# Design review: a minibinder against a hydrogenase maturation protease

The target is a hydrogenase maturation protease from Methanomicrobiales; the sequence shown may be one domain of it.

Target sequence: MKMLLGIGNTLRRDDGAGNYIAHRMKETDWTAVDCGTVPENFTSVVRRNHPALLVFVDASRMGLSPGEFRRVGKEEIEDVSIGTHSLPLSHLIDFLADAAEEILFIGIEPEIVADGEGLSESVVEGAERLIEMLKKERVFDIEQLSLTRR

Starting binder sequence: DDDDDDDELIEYLMEKAQELLEEKLEKFPDVDKKLVKWLFKMALNAIQDFIEDNLDEDDEDLEEKVEEKIEELEDKMAKILLNSVKKKKKKKQ

In silico complex, binder last:
Amino acid sequence: MKMLLGIGNTLRRDDGAGNYIAHRMKETDWTAVDCGTVPENFTSVVRRNHPALLVFVDASRMGLSPGEFRRVGKEEIEDVSIGTHSLPLSHLIDFLADAAEEILFIGIEPEIVADGEGLSESVVEGAERLIEMLKKERVFDIEQLSLTRR
Amino acid sequence: DDDDDDDELIEYLMEKAQELLEEKLEKFPDVDKKLVKWLFKMALNAIQDFIEDNLDEDDEDLEEKVEEKIEELEDKMAKILLNSVKKKKKKKQ
Repeated sequence: MKMLLGIGNTLRRDDGAGNYIAHRMKETDWTAVDCGTVPENFTSVVRRNHPALLVFVDASRMGLSPGEFRRVGKEEIEDVSIGTHSLPLSHLIDFLADAAEEILFIGIEPEIVADGEGLSESVVEGAERLIEMLKKERVFDIEQLSLTRR
Repeated sequence: DDDDDDDELIEYLMEKAQELLEEKLEKFPDVDKKLVKWLFKMALNAIQDFIEDNLDEDDEDLEEKVEEKIEELEDKMAKILLNSVKKKKKKKQ
């Protein structure tokens, strides 16, 4: 049982990438939910499904080319957050730890975050590549984000 | 009718859960109030889901199971809140 929670704001251009991916994944064998900006309101859906794999997807500023995506460690999610949801996602993941067998976060690099609807071309292309990897159950082949600090 | 009795039982158990969770949360006065409210909301939603999923149980059995669920959630919330405090102290150092 595979579940995906897409997070984002469709009124902020590429900040709608998570929403886009969630809608595209509804046509697959995944249970996909468009959470908007309030993923904390969907804990009941996760508990009722008790997924073996739960994937969060959100636009993330990781210093990559637009449309690139990485798996992001729980402790680093807030470092790459573009700040559109109200509470740190790491605490939501901690709360849901026993409701899913495995929880992953995937960030996708935006090009444009501004008022307006619709994803940039680069982010649509990146989202479609991510969707294909998810459909092929290749999520663990997605590169882990490595942050270099001074 | 049976539906009316279920609604009263749910309300009673949710009030009990709210009081017990509030008492536990008062023991964490130096934590982010937004995080406390967020955890409280999610815990109450989890308890309501649990009650609704187990309404076919005998009333005394359900109440006992709800008390056990409340204790489980209190422990989870305490761990999250304690970890939040530890992270703040590390960043200040």

Nothing here was measured in a laboratory: the structures and the effects on binding are all computed predictions.

## 1. Lysine 76 to leucine

The model said that swapping lysine 76 to leucine, on the binder's third helix, weakened the interface with the target. The parent, here the starting design, stayed in place. Lys76 had been doing three jobs: packing against the target's Phe95, hydrogen-bonding to that residue's backbone, and forming a salt bridge with the target's Asp98. The leucine had no confidently predicted position, so its own contacts can't be read. The likely reason for the loss is that leucine has no charge to pair with Asp98 and no polar group to replace the hydrogen bond.

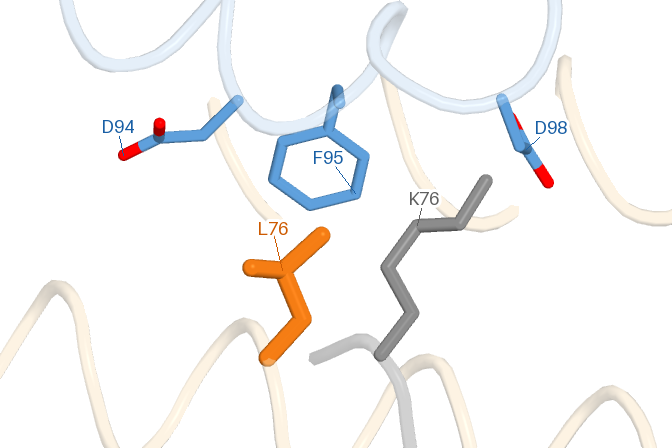
Lysine 76 to leucine, shown with the target's Asp94, Phe95 and Asp98; the old side chain is gray, the new one orange and the target's residues blue. Each close-up shows one of several predicted models, with close polar atoms joined by dashes; some don't hold up in repeat predictions, and the text doesn't count them.

## 2. Tryptophan 38 to isoleucine

As far as binding the target goes, tryptophan 38 to isoleucine, on the second helix, was predicted to be beneficial, and this candidate became the new parent. The direct contacts hardly changed: both side chains packed on the target's Glu40 and Leu87. The difference lay around them. The binder's Leu35 and Met42 now packed on the target's Leu87, and Lys34 on its Ser86. In exchange, Leu35 gave up His91, Lys76 its packing on Phe95, and Ile80 its contact with Asp94. One plausible reading is that the smaller isoleucine left neighboring side chains more room to reach Leu87.

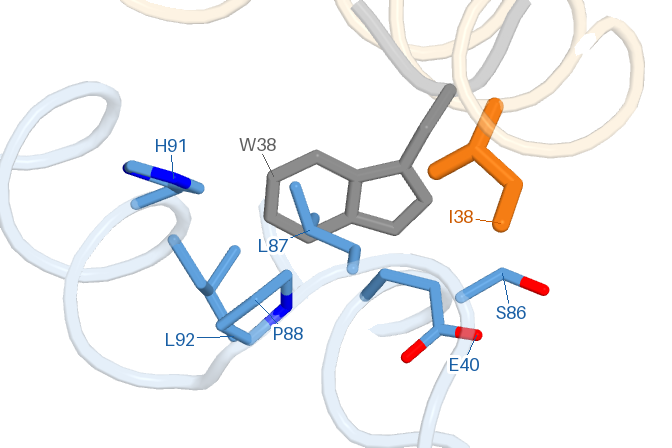
Tryptophan 38 to isoleucine, with the target's Glu40, Ser86, Leu87, Pro88, His91 and Leu92.

## 3. Leucine 39 to glutamate, with glutamate 72 to glycine

Introduced into this binder together, leucine 39 to glutamate and glutamate 72 to glycine were predicted to be a large setback for binding, and the parent was kept. Leu39, on the second helix, had made only slight contact with the target's Leu87. Glu72, on the third, sat near the target's Asp98, negative beside negative. Neither new residue was placed confidently. A charged glutamate is probably a poor substitute for leucine beside greasy Leu87, but the two swaps were tried together, so the damage can't be assigned to either one.

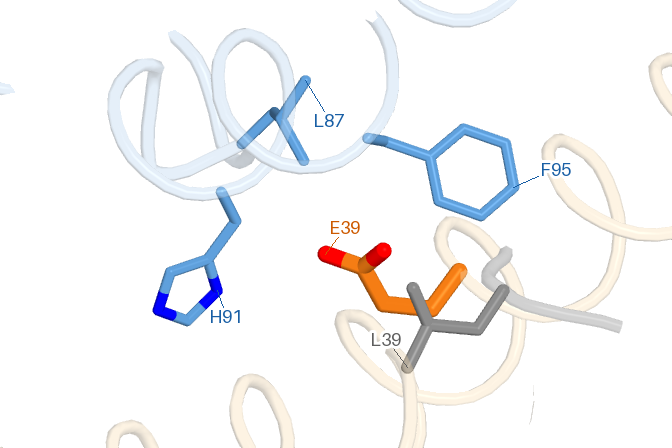
Leucine 39 to glutamate, with the target's Leu87, His91 and Phe95.

## 4. Aspartate 53 to glutamate

The model said aspartate 53 to glutamate, toward the end of the second helix, left the interface with the target about as strong as before. The parent carried on unchanged. Asp53 had no lasting contact with the target in the parent, while the longer glutamate lightly touched the target's Arg47 and His50. Elsewhere, the binder's Lys34 lost its packing on Ser86. The swap preserved the negative charge and altered only peripheral contacts, which probably explains why so little changed.

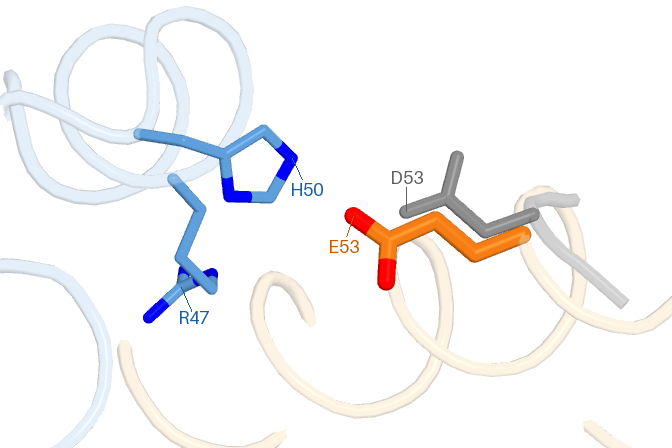
Aspartate 53 to glutamate, with the target's Arg47 and His50.

## 5. Asparagine 83 to glutamine, with lysine 87 to leucine

As far as binding the target goes, asparagine 83 to glutamine and lysine 87 to leucine, both on the third helix, were predicted to be neutral as a pair, so neither was carried forward. Asn83 had packed on the target's His91; Gln83 did the same and added a hydrogen bond to it. The binder's Lys87 had only brushed the target's Ser90, and leucine there held no lasting contact. Asp49 also lost its salt bridge with the target's Arg48. The gain at His91 may have been offset by these losses, though the pair leaves that open.

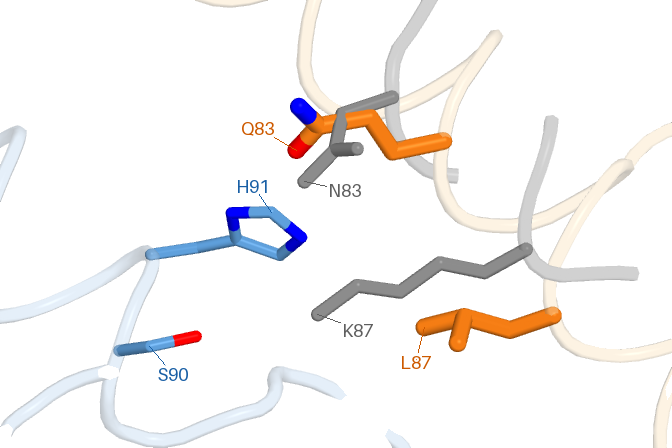
Asparagine 83 to glutamine and lysine 87 to leucine, with the target's Ser90 and His91.

## 6. Glutamate 23 to lysine, with asparagine 45 to aspartate

Introduced into this binder together, glutamate 23 to lysine and asparagine 45 to aspartate were a predicted improvement for binding, and both went into the new parent. Residue 23 is on the first helix and had no lasting contact with the target before or after. Residue 45, on the second, lightly touched the target's Ser44 and Arg47 in both versions. The contacts therefore don't account for the gain. Aspartate's negative charge should suit a site near positive Arg47, but the benefit can't be credited to one swap over the other.

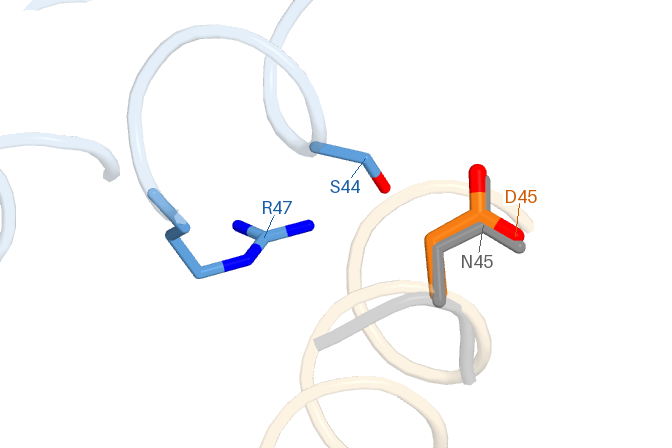
Asparagine 45 to aspartate, with the target's Ser44 and Arg47.

## 7. Aspartate 45 to tyrosine, with leucine 73 to tryptophan

The model said that aspartate 45 to tyrosine and leucine 73 to tryptophan, made together, weakened the interface with the target severely. The parent was retained. Asp45 had been lightly touching the target's Ser44 and Arg47, while Leu73, on the third helix, packed on the target's Phe95. Neither replacement settled into a confident position. Tryptophan is much bulkier than leucine and may not have fitted against Phe95, and tyrosine lacks the negative charge that suited Arg47. Which of the two mattered more is unknown.

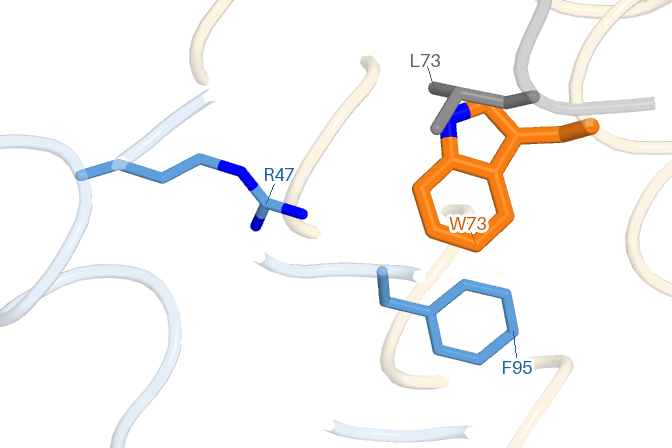
Leucine 73 to tryptophan, with the target's Arg47 and Phe95.

## 8. Methionine 42 to leucine

As far as binding the target goes, methionine 42 to leucine, in the middle of the second helix, was predicted to be detrimental, and the parent stood. Met42 had packed on five target residues: Glu40, Thr43, Leu87, Leu92 and Phe95. Leu42 held on to Glu40, Leu92 and Phe95 but lost Thr43 and Leu87. The binder's Leu39 picked up packing on Phe95, evidently not enough to compensate. Both side chains are hydrophobic, so the likely difference is reach: leucine's is shorter.

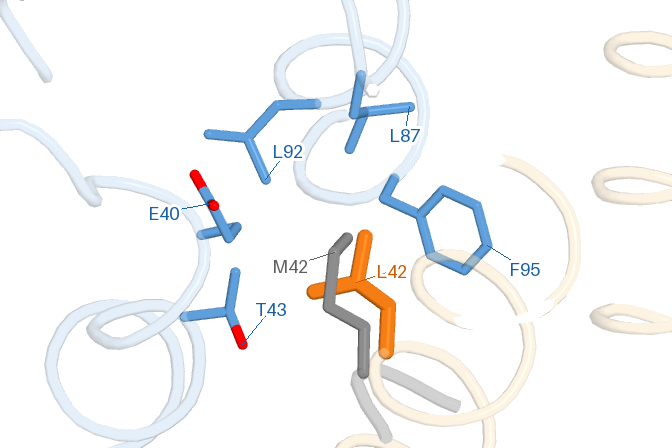
Methionine 42 to leucine, with the target's Glu40, Thr43, Leu87, Leu92 and Phe95.

## 9. Leucine 35 to glutamine, with alanine 43 to serine

Introduced into this binder together, leucine 35 to glutamine and alanine 43 to serine were predicted to be an improvement for binding, and the pair entered the new parent. Leu35, on the second helix, had packed on the target's Leu87. Gln35 kept that contact, added packing on Pro88 and hydrogen-bonded to His91. Residue 43 touched the target's Phe95 only lightly, as alanine and as serine. Nearby, the binder's Leu39 now packed on Leu87, and Ile80 on Asp94 and Phe95. Glutamine's polar end probably suits His91, though the serine's share in the gain can't be ruled out.

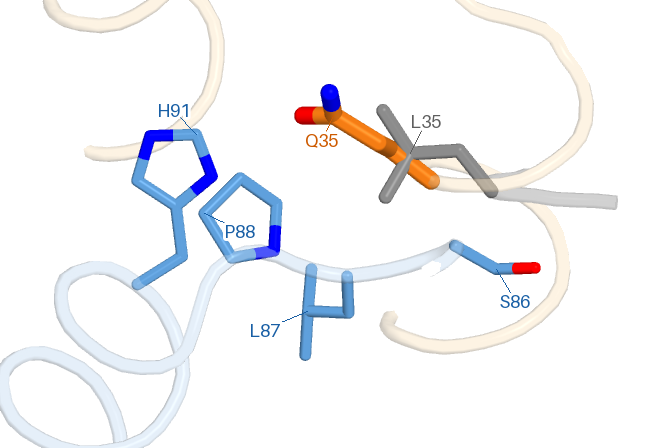
Leucine 35 to glutamine, with the target's Ser86, Leu87, Pro88 and His91.

## 10. Glutamine 35 to tyrosine, with isoleucine 80 to glutamine

The model said that glutamine 35 to tyrosine and isoleucine 80 to glutamine together weakened the interface with the target by a wide margin, so the parent was left as it was. Tyr35 looked sound on contacts alone, packing on the target's Leu87, Pro88 and His91 and keeping the hydrogen bond to His91. Ile80, on the third helix, had packed on His91, Asp94 and Phe95; Gln80 retained only a hydrogen bond to the backbone of His91. The binder's Met42 also lost Leu92, and its Lys87 lost a salt bridge with Glu75. The lost greasy packing at position 80 is a reasonable suspect, but no candidate tested it alone.

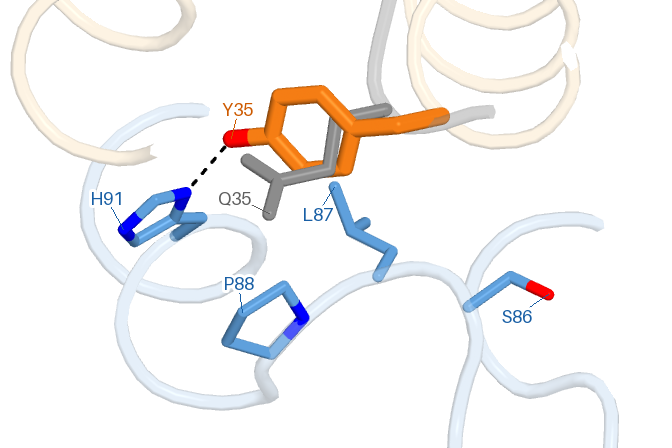
Glutamine 35 to tyrosine, with the target's Ser86, Leu87, Pro88 and His91.

## 11. Aspartate 49 to asparagine, with lysine 76 to methionine

As far as binding the target goes, aspartate 49 to asparagine and lysine 76 to methionine were predicted to be strongly detrimental together, and the parent was not replaced. Asp49, on the second helix, had hydrogen-bonded to the target's Ser44 and formed salt bridges with Arg47 and Arg48. Asn49 kept Ser44 but lost both salt bridges. Met76 still packed on Phe95 without the backbone hydrogen bond or the salt bridge to Asp98. The binder's Lys69 moved in to pair with Asp98, but also came close to like-charged Arg47. Both swaps removed a charge that had been paired with the target, the likeliest common cause.

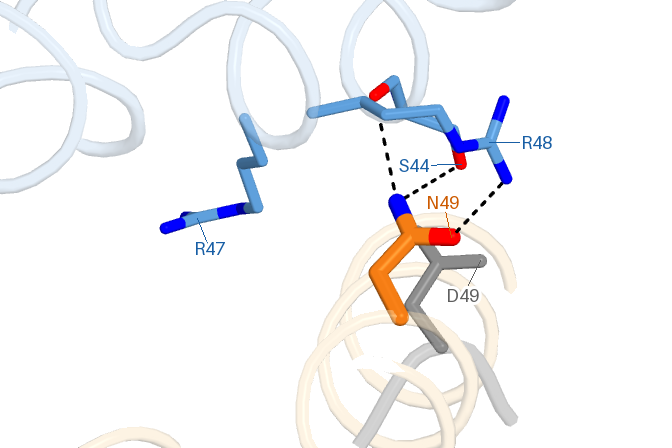
Aspartate 49 to asparagine, with the target's Ser44, Arg47 and Arg48.

## 12. Valine 36 to lysine

Introduced into this binder, valine 36 to lysine was a predicted improvement for binding, and it was carried into the new parent. Position 36 lies on the second helix but had no lasting contact with the target as either residue. The one recorded change at the interface was a loss: Gln35 no longer hydrogen-bonded to the target's His91. The contacts don't explain this gain.

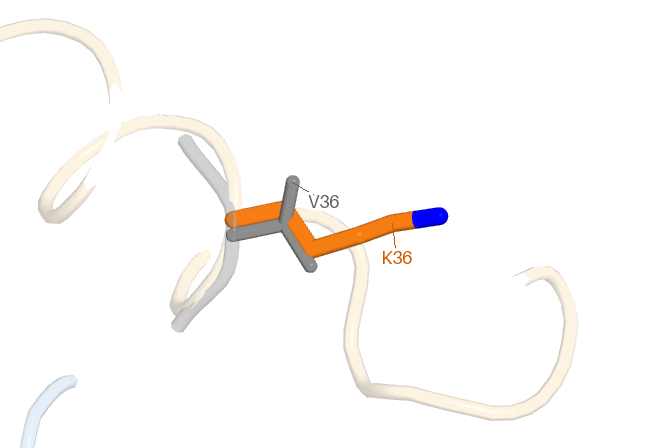
Valine 36 to lysine, with no target residue close enough to be drawn.

## 13. Alanine 46 to glutamate

The model said alanine 46 to glutamate, on the second helix, left the interface with the target essentially intact, and the parent remained. Ala46 had packed on the target's Arg47. Glu46 did too, and added a salt bridge to it. That looks helpful on paper, but the binder's Asp49 already paired with Arg47, so a second negative charge may have been largely redundant.

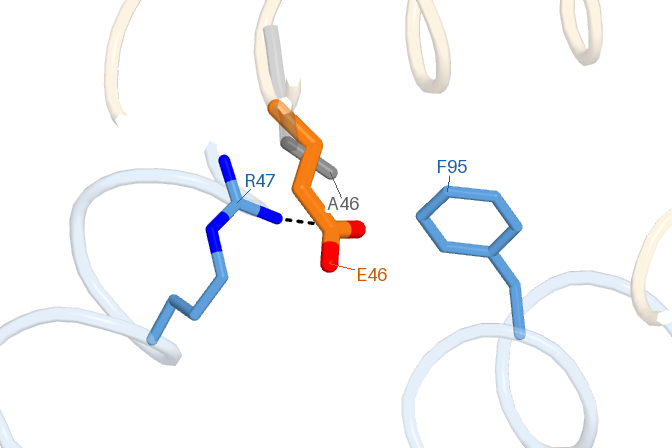
Alanine 46 to glutamate, with the target's Arg47 and Phe95.

## 14. Glutamate 72 to tyrosine

As far as binding the target goes, glutamate 72 to tyrosine, on the third helix, was predicted to be neutral, and the parent kept its glutamate. Glu72 had sat near the target's Asp98, an unfavorable match of like charges. Tyr72 removed that clash and hydrogen-bonded to Asp98 instead. The contacts would suggest a gain, and they don't show why none was predicted.

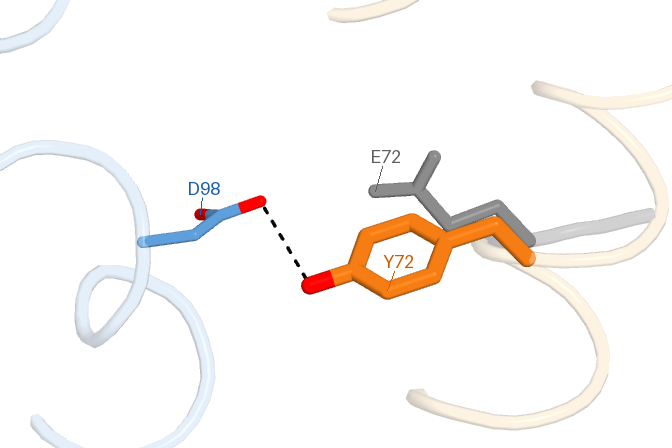
Glutamate 72 to tyrosine, with the target's Asp98.

## 15. Aspartate 58 to glycine

Introduced into this binder, aspartate 58 to glycine was a neutral change for predicted binding, and it was not adopted. The residue is in a loop and had no lasting contact with the target before or after. With nothing at the interface to gain or lose, a flat result is unsurprising.

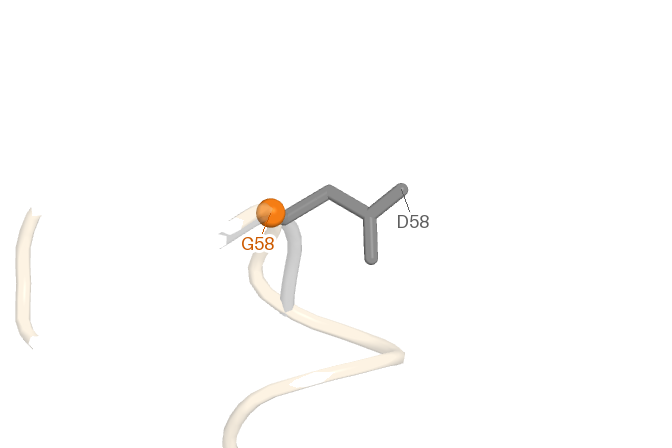
Aspartate 58 to glycine, with no target residue close enough to be drawn.

## The best design

The overall best was the candidate from the valine 36 to lysine swap. It also carries isoleucine 38, lysine 23, aspartate 45, glutamine 35 and serine 43, and it was predicted to bind far better than the starting design.

Best binder sequence: DDDDDDDELIEYLMEKAQELLEKKLEKFPDVDKKQKKILFKMSLDAIQDFIEDNLDEDDEDLEEKVEEKIEELEDKMAKILLNSVKKKKKKKQ

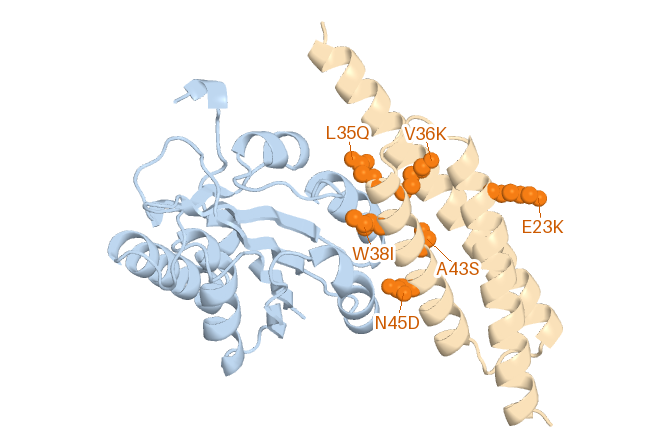
The whole final complex, with the target in pale blue, the binder in pale orange and the side chains that differ from the start as orange spheres.

## What this target wants from a binder

The predictions favor a greasy core flanked by well-placed charges. On the second helix, position 38 favored isoleucine over tryptophan, and position 42 favored methionine, which reached more of the target than leucine did. Leu39, Leu73 and Ile80 complete the core around the target's Leu87, His91 and Phe95. Keeping them hydrophobic and moderate in size is the cautious choice, although every swap there came paired with another.

The clearest charged position is Lys76, which serves both Phe95 and Asp98: leucine alone was predicted to be worse, and methionine did badly alongside a second swap. Asp49, facing Ser44 and Arg47, also looks worth keeping, though it was only tested in that pair. Aspartate at 45 and glutamine at 35 both arrived in favorable pairs, so their individual value is likely but unproven.

Positions 46, 53 and 72 tolerated the swaps tried without clear gain, so a new salt bridge or hydrogen bond does not guarantee stronger predicted binding. Lysine 36 is a reminder that a residue away from the interface can still matter. Above all, the predictions advise against giving up the paired charges at the edge, and they urge caution about putting polar or oversized side chains into the greasy center.